Side-chain changes at a nanobody interface

The target is a glutaredoxin domain-containing protein from unclassified Autographiviridae.

Target sequence: MSFIVLSSSNCKWCQKAIKLLEDEGLDFQVRSVSDKPWLKTLMAQANLTTVPQVFRPDGQLVGGYEALQVYLGRH

Starting nanobody, numbered sequentially: QVQLQESGGGLVQAGGSLRLSCAASGSLSGNSAMGWYRQAPGKLRELVAAITAGGDTSYADSVKGRFTISRDNAKNTVYLQMNSLKAEDTAVYYCNAFIIPNGRLREYWGQGTQVTVSS

Predicted structure:
Amino acid sequence: MSFIVLSSSNCKWCQKAIKLLEDEGLDFQVRSVSDKPWLKTLMAQANLTTVPQVFRPDGQLVGGYEALQVYLGRH
Amino acid sequence: QVQLQESGGGLVQAGGSLRLSCAASGSLSGNSAMGWYRQAPGKLRELVAAITAGGDTSYADSVKGRFTISRDNAKNTVYLQMNSLKAEDTAVYYCNAFIIPNGRLREYWGQGTQVTVSS
């Protein structure tokens, strides 16, 4: 099971979140709203209005880049 | 916990039609999208079409005007009507469901169904 990063084109904080996962050796997949309009709709309905949004392998929301840093420091 | 069951794949002549179905084994939330991806040998998996519970559709440029996605929310089932099929449509077609219920993300994939378009 992998982390999932919801991202968009030209998103600096998305790139930082991805690099953090890479540096920790964690598996992840990226889903970009830039090429998946339906994803933006789902995010809005879930009150997720910014990128990045990082989800744990079990599906639980971690949050953005700063939240991911805190999460990985606790684990 | 949700399983996706695909049906309707097979061999078809170029110019012909085929209809794929994919049923989810459990209820999907209203905050969900279902759709189809395909992967031809030696190529990356690509989005073909997606539809949200609210009926918003998205199509790959290569299939616009030929393929139609539809959804029956009561049956948790998505359909792909494929008309005017071409050899380049030959691929394994995968059903996908993507949901974010209560802040929890779930993504489900079917096992895939082969579509082969012959001339």

All structures and binding outcomes here are computed predictions, not measurements.

Q: With the starting nanobody as the reference, how are Asn31Ile, Gly103Arg and Arg106Ala together expected to affect binding?

A: Likely impaired. In CDR1, Ile31 still touches the target's Leu42 and Gln45 and reaches Ala46, but cannot make asparagine's hydrogen bond to the Leu42 backbone. In CDR3, Arg103 gains a backbone hydrogen bond with target Leu61, while position 106 stays unengaged. The lost bond may outweigh the gain.

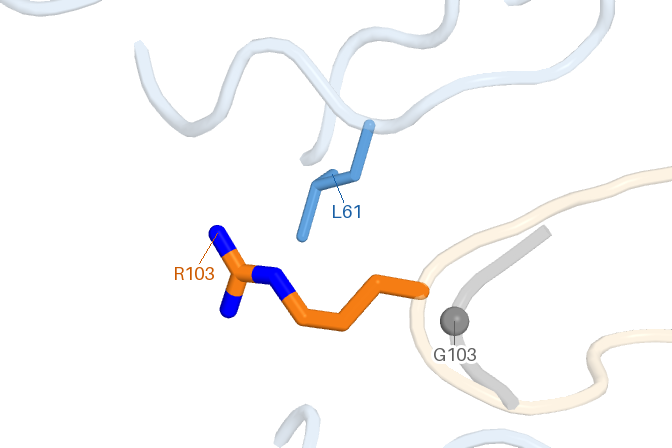
Gly103Arg beside target Leu61, with the old side chain gray, the new one orange and target residues blue. These views use one predicted model apiece and draw its polar contacts as dashes; some don't hold up in repeat predictions, and the text doesn't count them.

Q: Do Ser32His, Phe98Leu and Gly103Glu make the binder less effective?

A: Yes, less effective by prediction. In CDR3, Phe98 lies against the target's Arg31, Trp38 and Leu39; the smaller leucine keeps Trp38 and shifts to Leu42, which binder Ala33 and Thr52 leave. His32 remains peripheral, and Glu103 bonds to target Leu61 through its backbone. Losing the aromatic ring is a plausible cause.

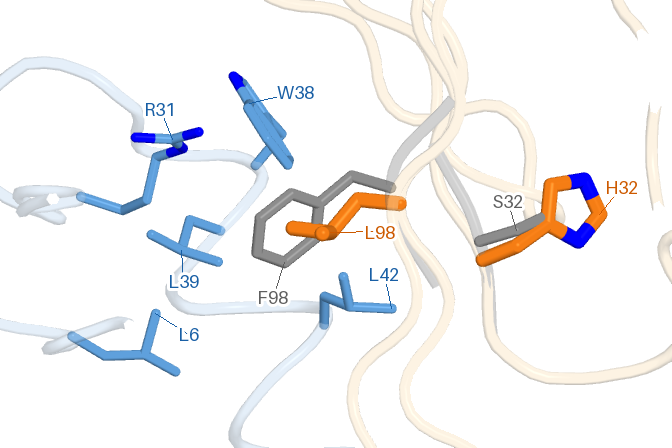
Phe98Leu and Ser32His with target Arg31, Trp38, Leu39 and Leu42.

Q: Stronger, weaker or unchanged: where does a candidate with Gly30Thr, Ala50Thr and Ser58Ala belong?

A: A weaker binder, as modelled. Thr30 only grazes target Gln45, Thr50 in CDR2 keeps alanine's contact with Trp38, and Ala58 loses a faint touch. Binder Arg104 even gains a hydrogen bond to target Gln60, so the contacts leave the decline unexplained.

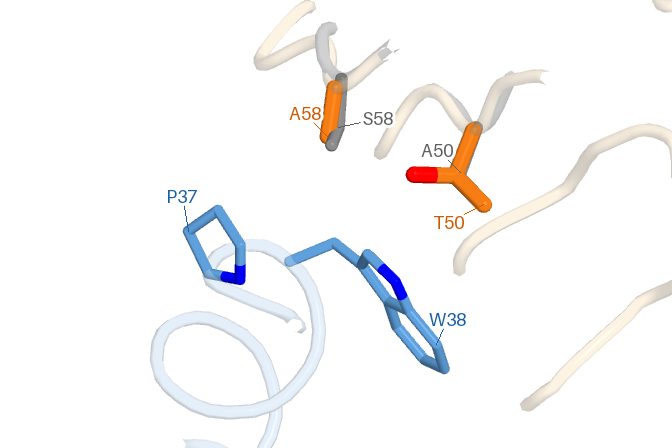
Ala50Thr and Ser58Ala near target Pro37 and Trp38.

Q: What is the expected outcome of Ala33Pro?

A: Likely severely impaired, with no reliable bound arrangement. Ala33 in CDR1 nestles against Trp38 and Leu42 on a target helix. Proline restricts the backbone and removes its amide hydrogen, which may distort this close fit.

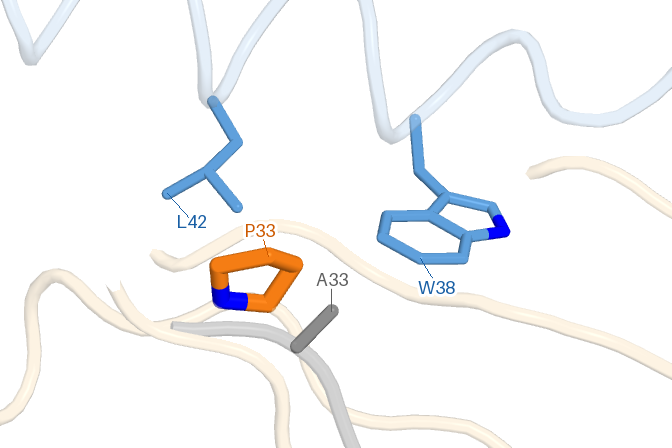
Ala33Pro with target Trp38 and Leu42.

Q: Does Asn31Ile alone make the binder less effective?

A: Yes, predicted to be far less effective. Ile31 has no lasting target contact, and binder Ala33 and Thr52 lose target Leu42, although Phe98 picks it up. Asparagine's hydrogen bond probably positions CDR1 against the helix. Why the first candidate suffers less from this change is unclear.

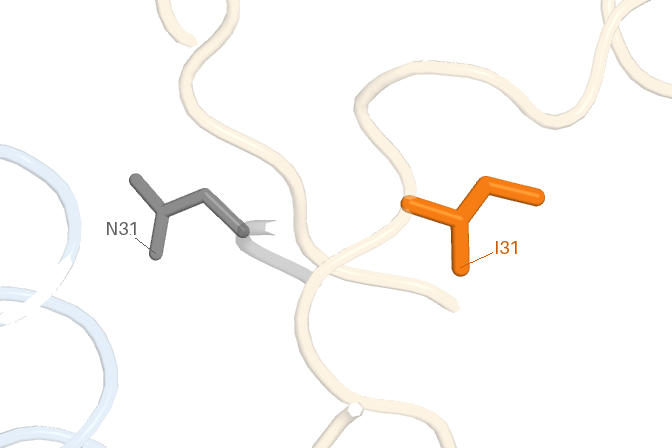
Asn31Ile, with the old binder laid onto the new pose and no target residue close enough to draw.

Q: Is Leu105Phe stronger, weaker or no different?

A: Weaker, by prediction. Both CDR3 side chains meet Ile4 and Phe55 on the target's strands, and the backbone hydrogen bond with Gly59 survives. However, binder Phe98 loses target Leu39, suggesting that the larger ring shifts the loop.

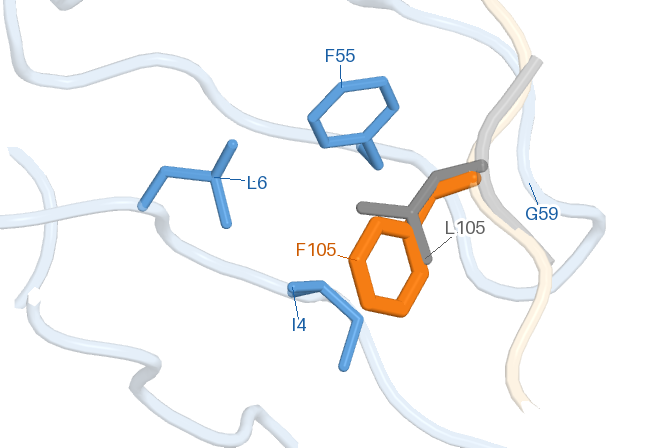
Leu105Phe among target Ile4, Leu6, Phe55 and Gly59.

Q: How should Asp56Glu with Arg106His compare with the reference?

A: Binding is likely improved, and this becomes the reference. In CDR2, Asp56 only brushes target Thr41, whereas the longer glutamate hydrogen-bonds to it. His106 lightly touches target Asp58 and Gly59. Binder Ile100 gains Met43 and Arg104 bonds to Gln60, though Thr52 loses Leu42. Glutamate's reach may help, but neither change is tested alone.

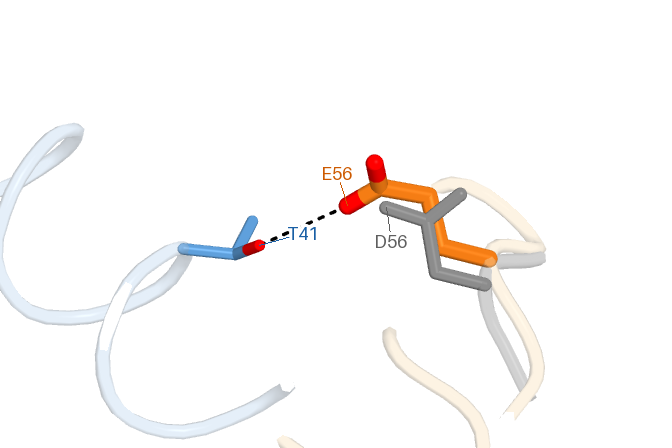
Asp56Glu beside target Thr41.

Q: Does Asn31Arg make the binder less effective?

A: Yes, the prediction is less effective. Arginine keeps target Gln45 but loses Leu42 and its backbone hydrogen bond, and binder Arg104 loses its bond to Gln60. Arginine can donate hydrogen bonds, so asparagine's short length probably matters too.

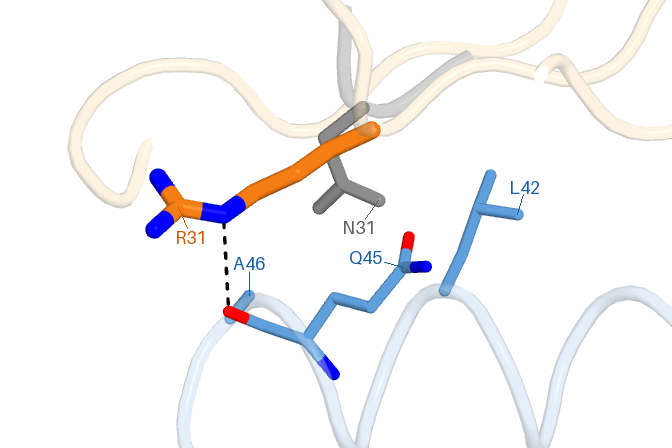
Asn31Arg with target Leu42, Gln45 and Ala46.

Q: Which describes Ala50His: stronger, weaker or unchanged?

A: Essentially no predicted change, so the reference stands. Histidine rests against target Trp38 just as alanine does. There seems to be room for a ring here, but no evident reward.

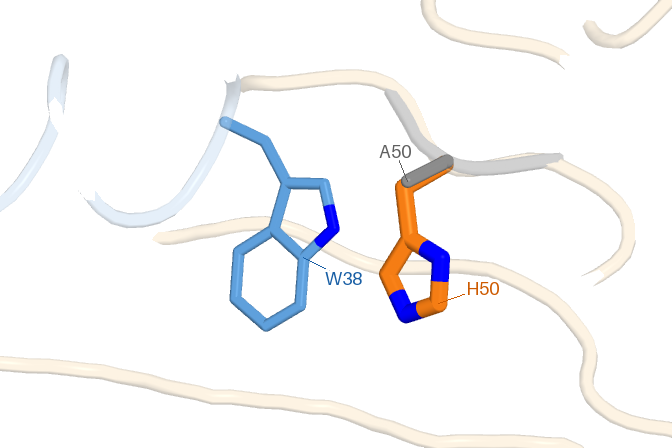
Ala50His beside target Trp38.

Q: What is Arg104Phe expected to do to binding?

A: Likely improve it, making this the new reference. The CDR3 arginine hydrogen-bonds to the target's Asp58 backbone and Gln60. Phenylalanine gives up those bonds but still covers Gly59 and Gln60, and binder Thr52 regains Leu42. A flat ring may suit this loop surface better, since exposed hydrogen bonds compete with water and often contribute little.

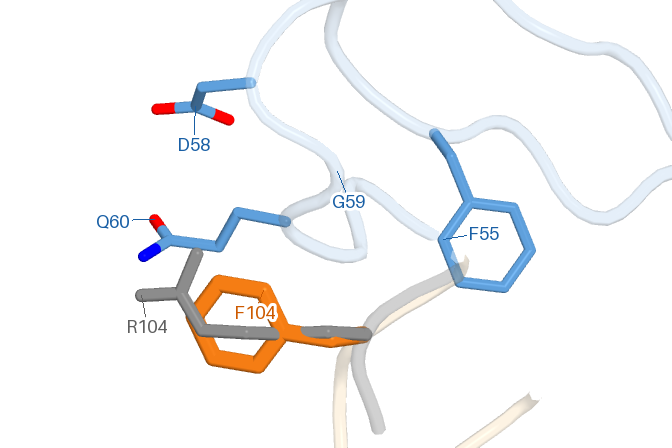
Arg104Phe with target Phe55, Asp58, Gly59 and Gln60.

Q: Do Asn31Lys, Ala50Ile and Leu105Asn make the binder less effective?

A: Yes, far less effective in the prediction, which finds no convincing complex. Lysine replaces the asparagine bonded to target Leu42, isoleucine adds bulk by Trp38, and polar Asn105 replaces a leucine that now touches Ile4, Leu6 and Phe55. Earlier candidates cast suspicion on positions 31 and 105.

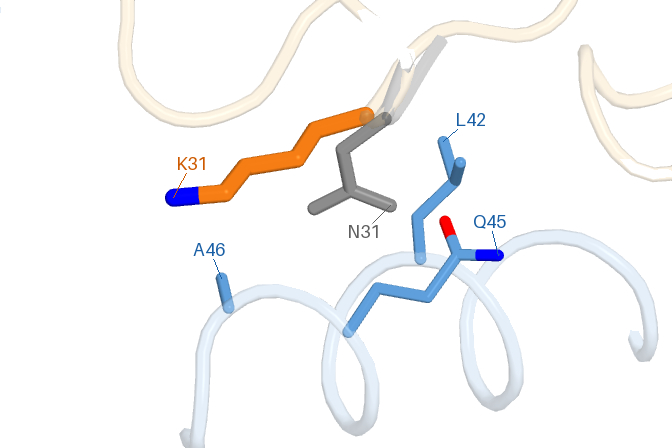
Asn31Lys with target Leu42, Gln45 and Ala46.

Q: Do Ala50Ile, Ile100Leu and Asn102Pro give a stronger, weaker or unchanged binder?

A: A stronger predicted binder, and the next reference. Leu100 in CDR3 keeps isoleucine's contacts with target Leu42, Met43 and Ala46 and adds Leu48 and Phe55. Ile50 stays against Trp38, while position 102 remains unengaged. Binder Phe98 gains Leu42 and loses Arg31, and Ala33 leaves Leu42. Leucine may fill the hydrophobic patch better, and proline may stiffen the loop, but their contributions cannot be separated.

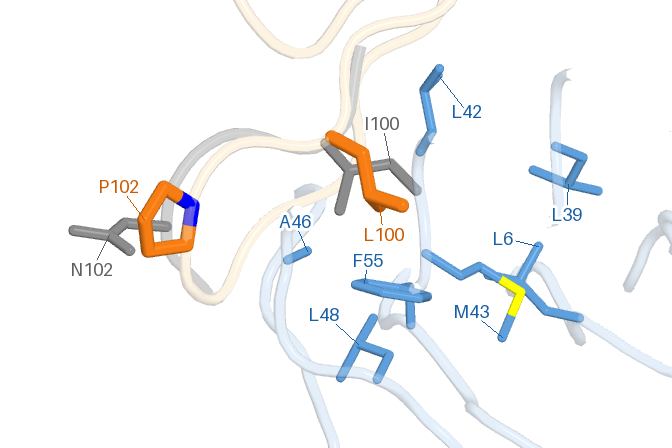
Ile100Leu and Asn102Pro with target Leu42, Met43, Ala46, Leu48 and Phe55.

Q: What outcome is expected from Thr52Ile, Phe98Glu and Leu105Ile?

A: Likely greatly impaired binding. Glu98 forms salt bridges with target Arg31 and Lys36 but abandons Trp38, Leu39 and Leu42. Ile52 moves from Trp38 and Leu42 to Thr41, Ile105 loses Leu6, and binder Leu100 loses Leu48. The charge pairs apparently cannot replace so much hydrophobic contact.

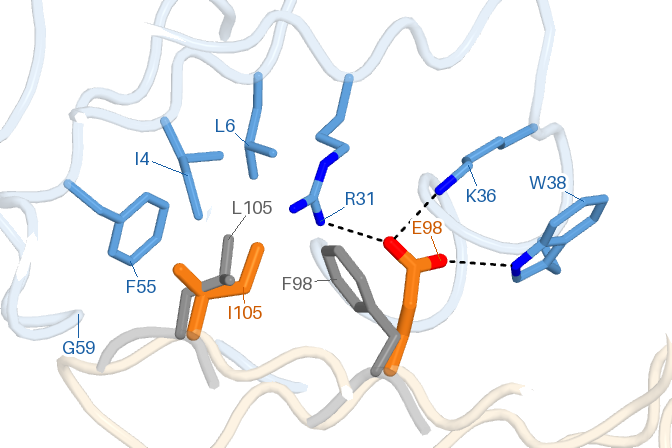
Phe98Glu and Leu105Ile with target Ile4, Leu6, Arg31, Lys36, Trp38 and Phe55.

Q: Do Ser32Ala, Phe98Tyr and Leu105Met make the binder less effective?

A: Yes, much less effective as computed. Ala32 stays peripheral and Met105 retains leucine's contacts, but Tyr98 trades the target's Trp38, Leu39 and Leu42 for Arg31. Binder Thr52 loses Leu42, and Leu100 loses Ala46 and Leu48. Tyrosine's hydroxyl may fit poorly in this nonpolar site.

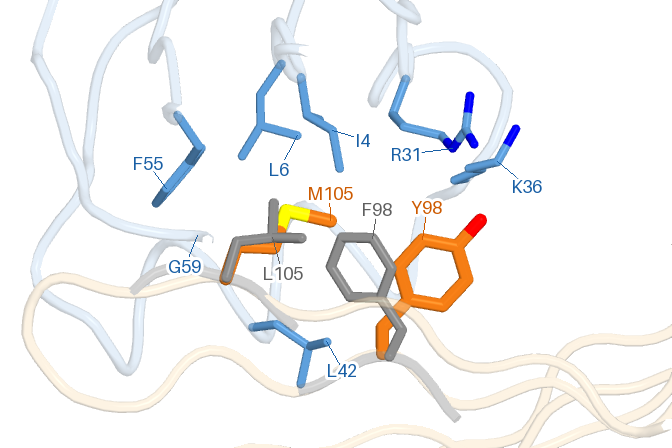
Leu105Met and Phe98Tyr with target Ile4, Leu6, Arg31, Leu42 and Phe55.

Q: Where do Ala33Trp, Phe104Leu and Glu107Gln fall: stronger, weaker or unchanged?

A: Far weaker by prediction, with no dependable binding geometry. Tryptophan may crowd target Trp38, leucine removes the ring over Gly59 and Gln60, and neutral glutamine cannot keep the CDR3 glutamate's salt bridge with Arg31. Any of these could contribute.

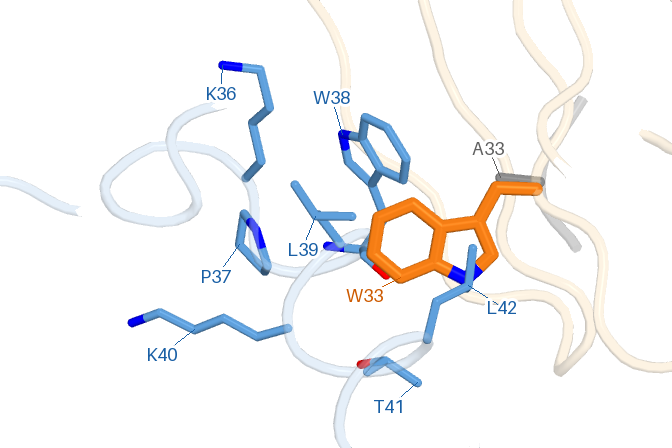
Ala33Trp, laid onto the earlier design's pose, near target Trp38, Thr41 and Leu42.

Q: How are Phe98Leu, Leu100Lys and Phe104Pro expected to fare?

A: Binding is likely badly impaired, and the binder cannot be placed reliably. The rings facing target Trp38 and Gly59 disappear, and lysine brings charge to the patch around Met43, Leu48 and Phe55. Burying an unpaired charge is generally costly, and proline may also bend CDR3.

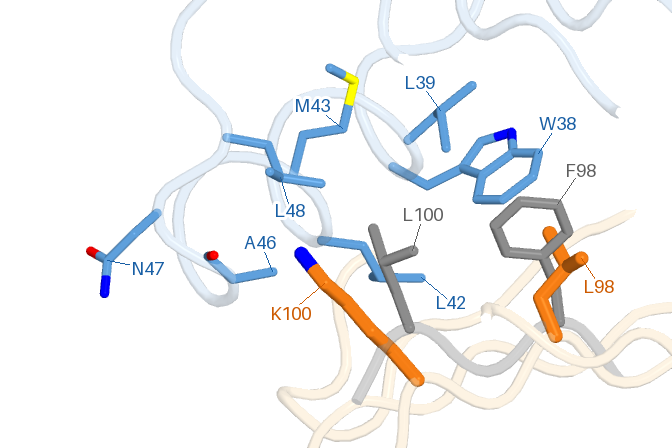
Leu100Lys and Phe98Leu, laid onto the earlier design's pose, near target Trp38, Leu42, Met43 and Leu48.

Q: Does Leu105Met alone make the binder less effective?

A: Yes, less effective as modelled. Methionine keeps target Ile4, Phe55 and the backbone bond with Gly59, but loses Leu6. Leucine's compact, branched shape seems to fit better than either this flexible chain or phenylalanine's ring.

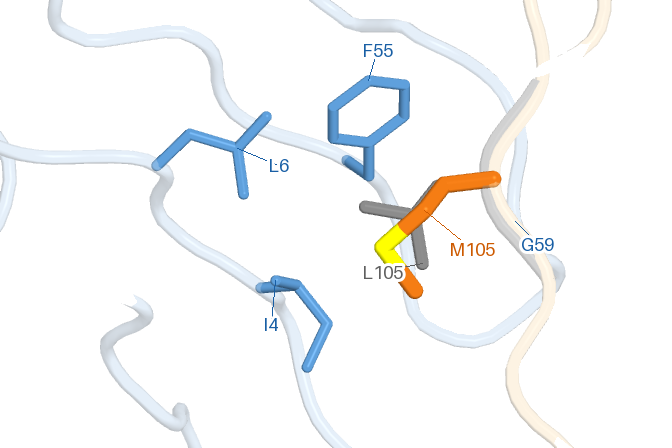
Leu105Met among target Ile4, Leu6, Phe55 and Gly59.

The best design carries Ala50Ile, Asp56Glu, Ile100Leu, Asn102Pro, Arg104Phe and Arg106His. It is predicted to bind far better than the start, with a confidently modelled interface.

Final nanobody: QVQLQESGGGLVQAGGSLRLSCAASGSLSGNSAMGWYRQAPGKLRELVAIITAGGETSYADSVKGRFTISRDNAKNTVYLQMNSLKAEDTAVYYCNAFILPPGFLHEYWGQGTQVTVSS

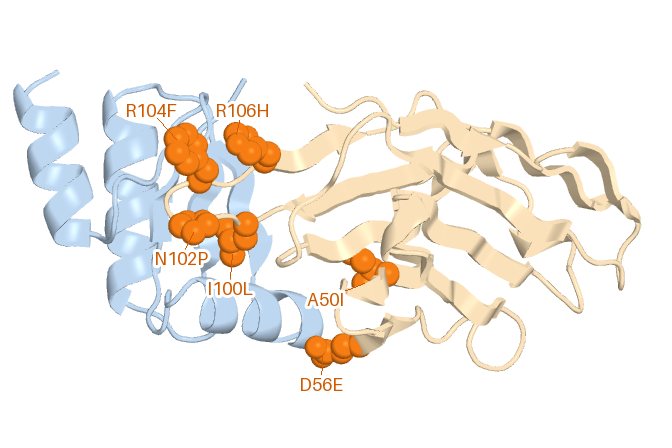
The final complex, with the target pale blue, the binder pale orange and side chains that differ from the start as orange spheres.

The predictions favor well-fitted hydrophobic side chains in CDR3: Phe98 against the target's Trp38, Leu39 and Leu42, Leu100 between the helix and Phe55, and Leu105 on Ile4, Leu6 and Phe55. Along the target's loop, they favor an aromatic ring at binder position 104, flanked by backbone hydrogen bonds from Gly103 to Leu61 and from Leu105 to Gly59.

Around that core, the favored design has short, polar Asn31 bonding to the target's Leu42 backbone, Glu56 reaching Thr41, and Glu107 pairing with Arg31. Beside target Trp38, it keeps Ala33 small and Thr52 in place, while position 50 tolerates larger side chains.

The predictions argue against replacing Asn31, putting proline at 33, or reshaping Leu105. Less certainly, because the evidence comes from combined changes, they discourage bulk at 33 and polar or charged groups at 98, 100 and 105, even where new salt bridges form.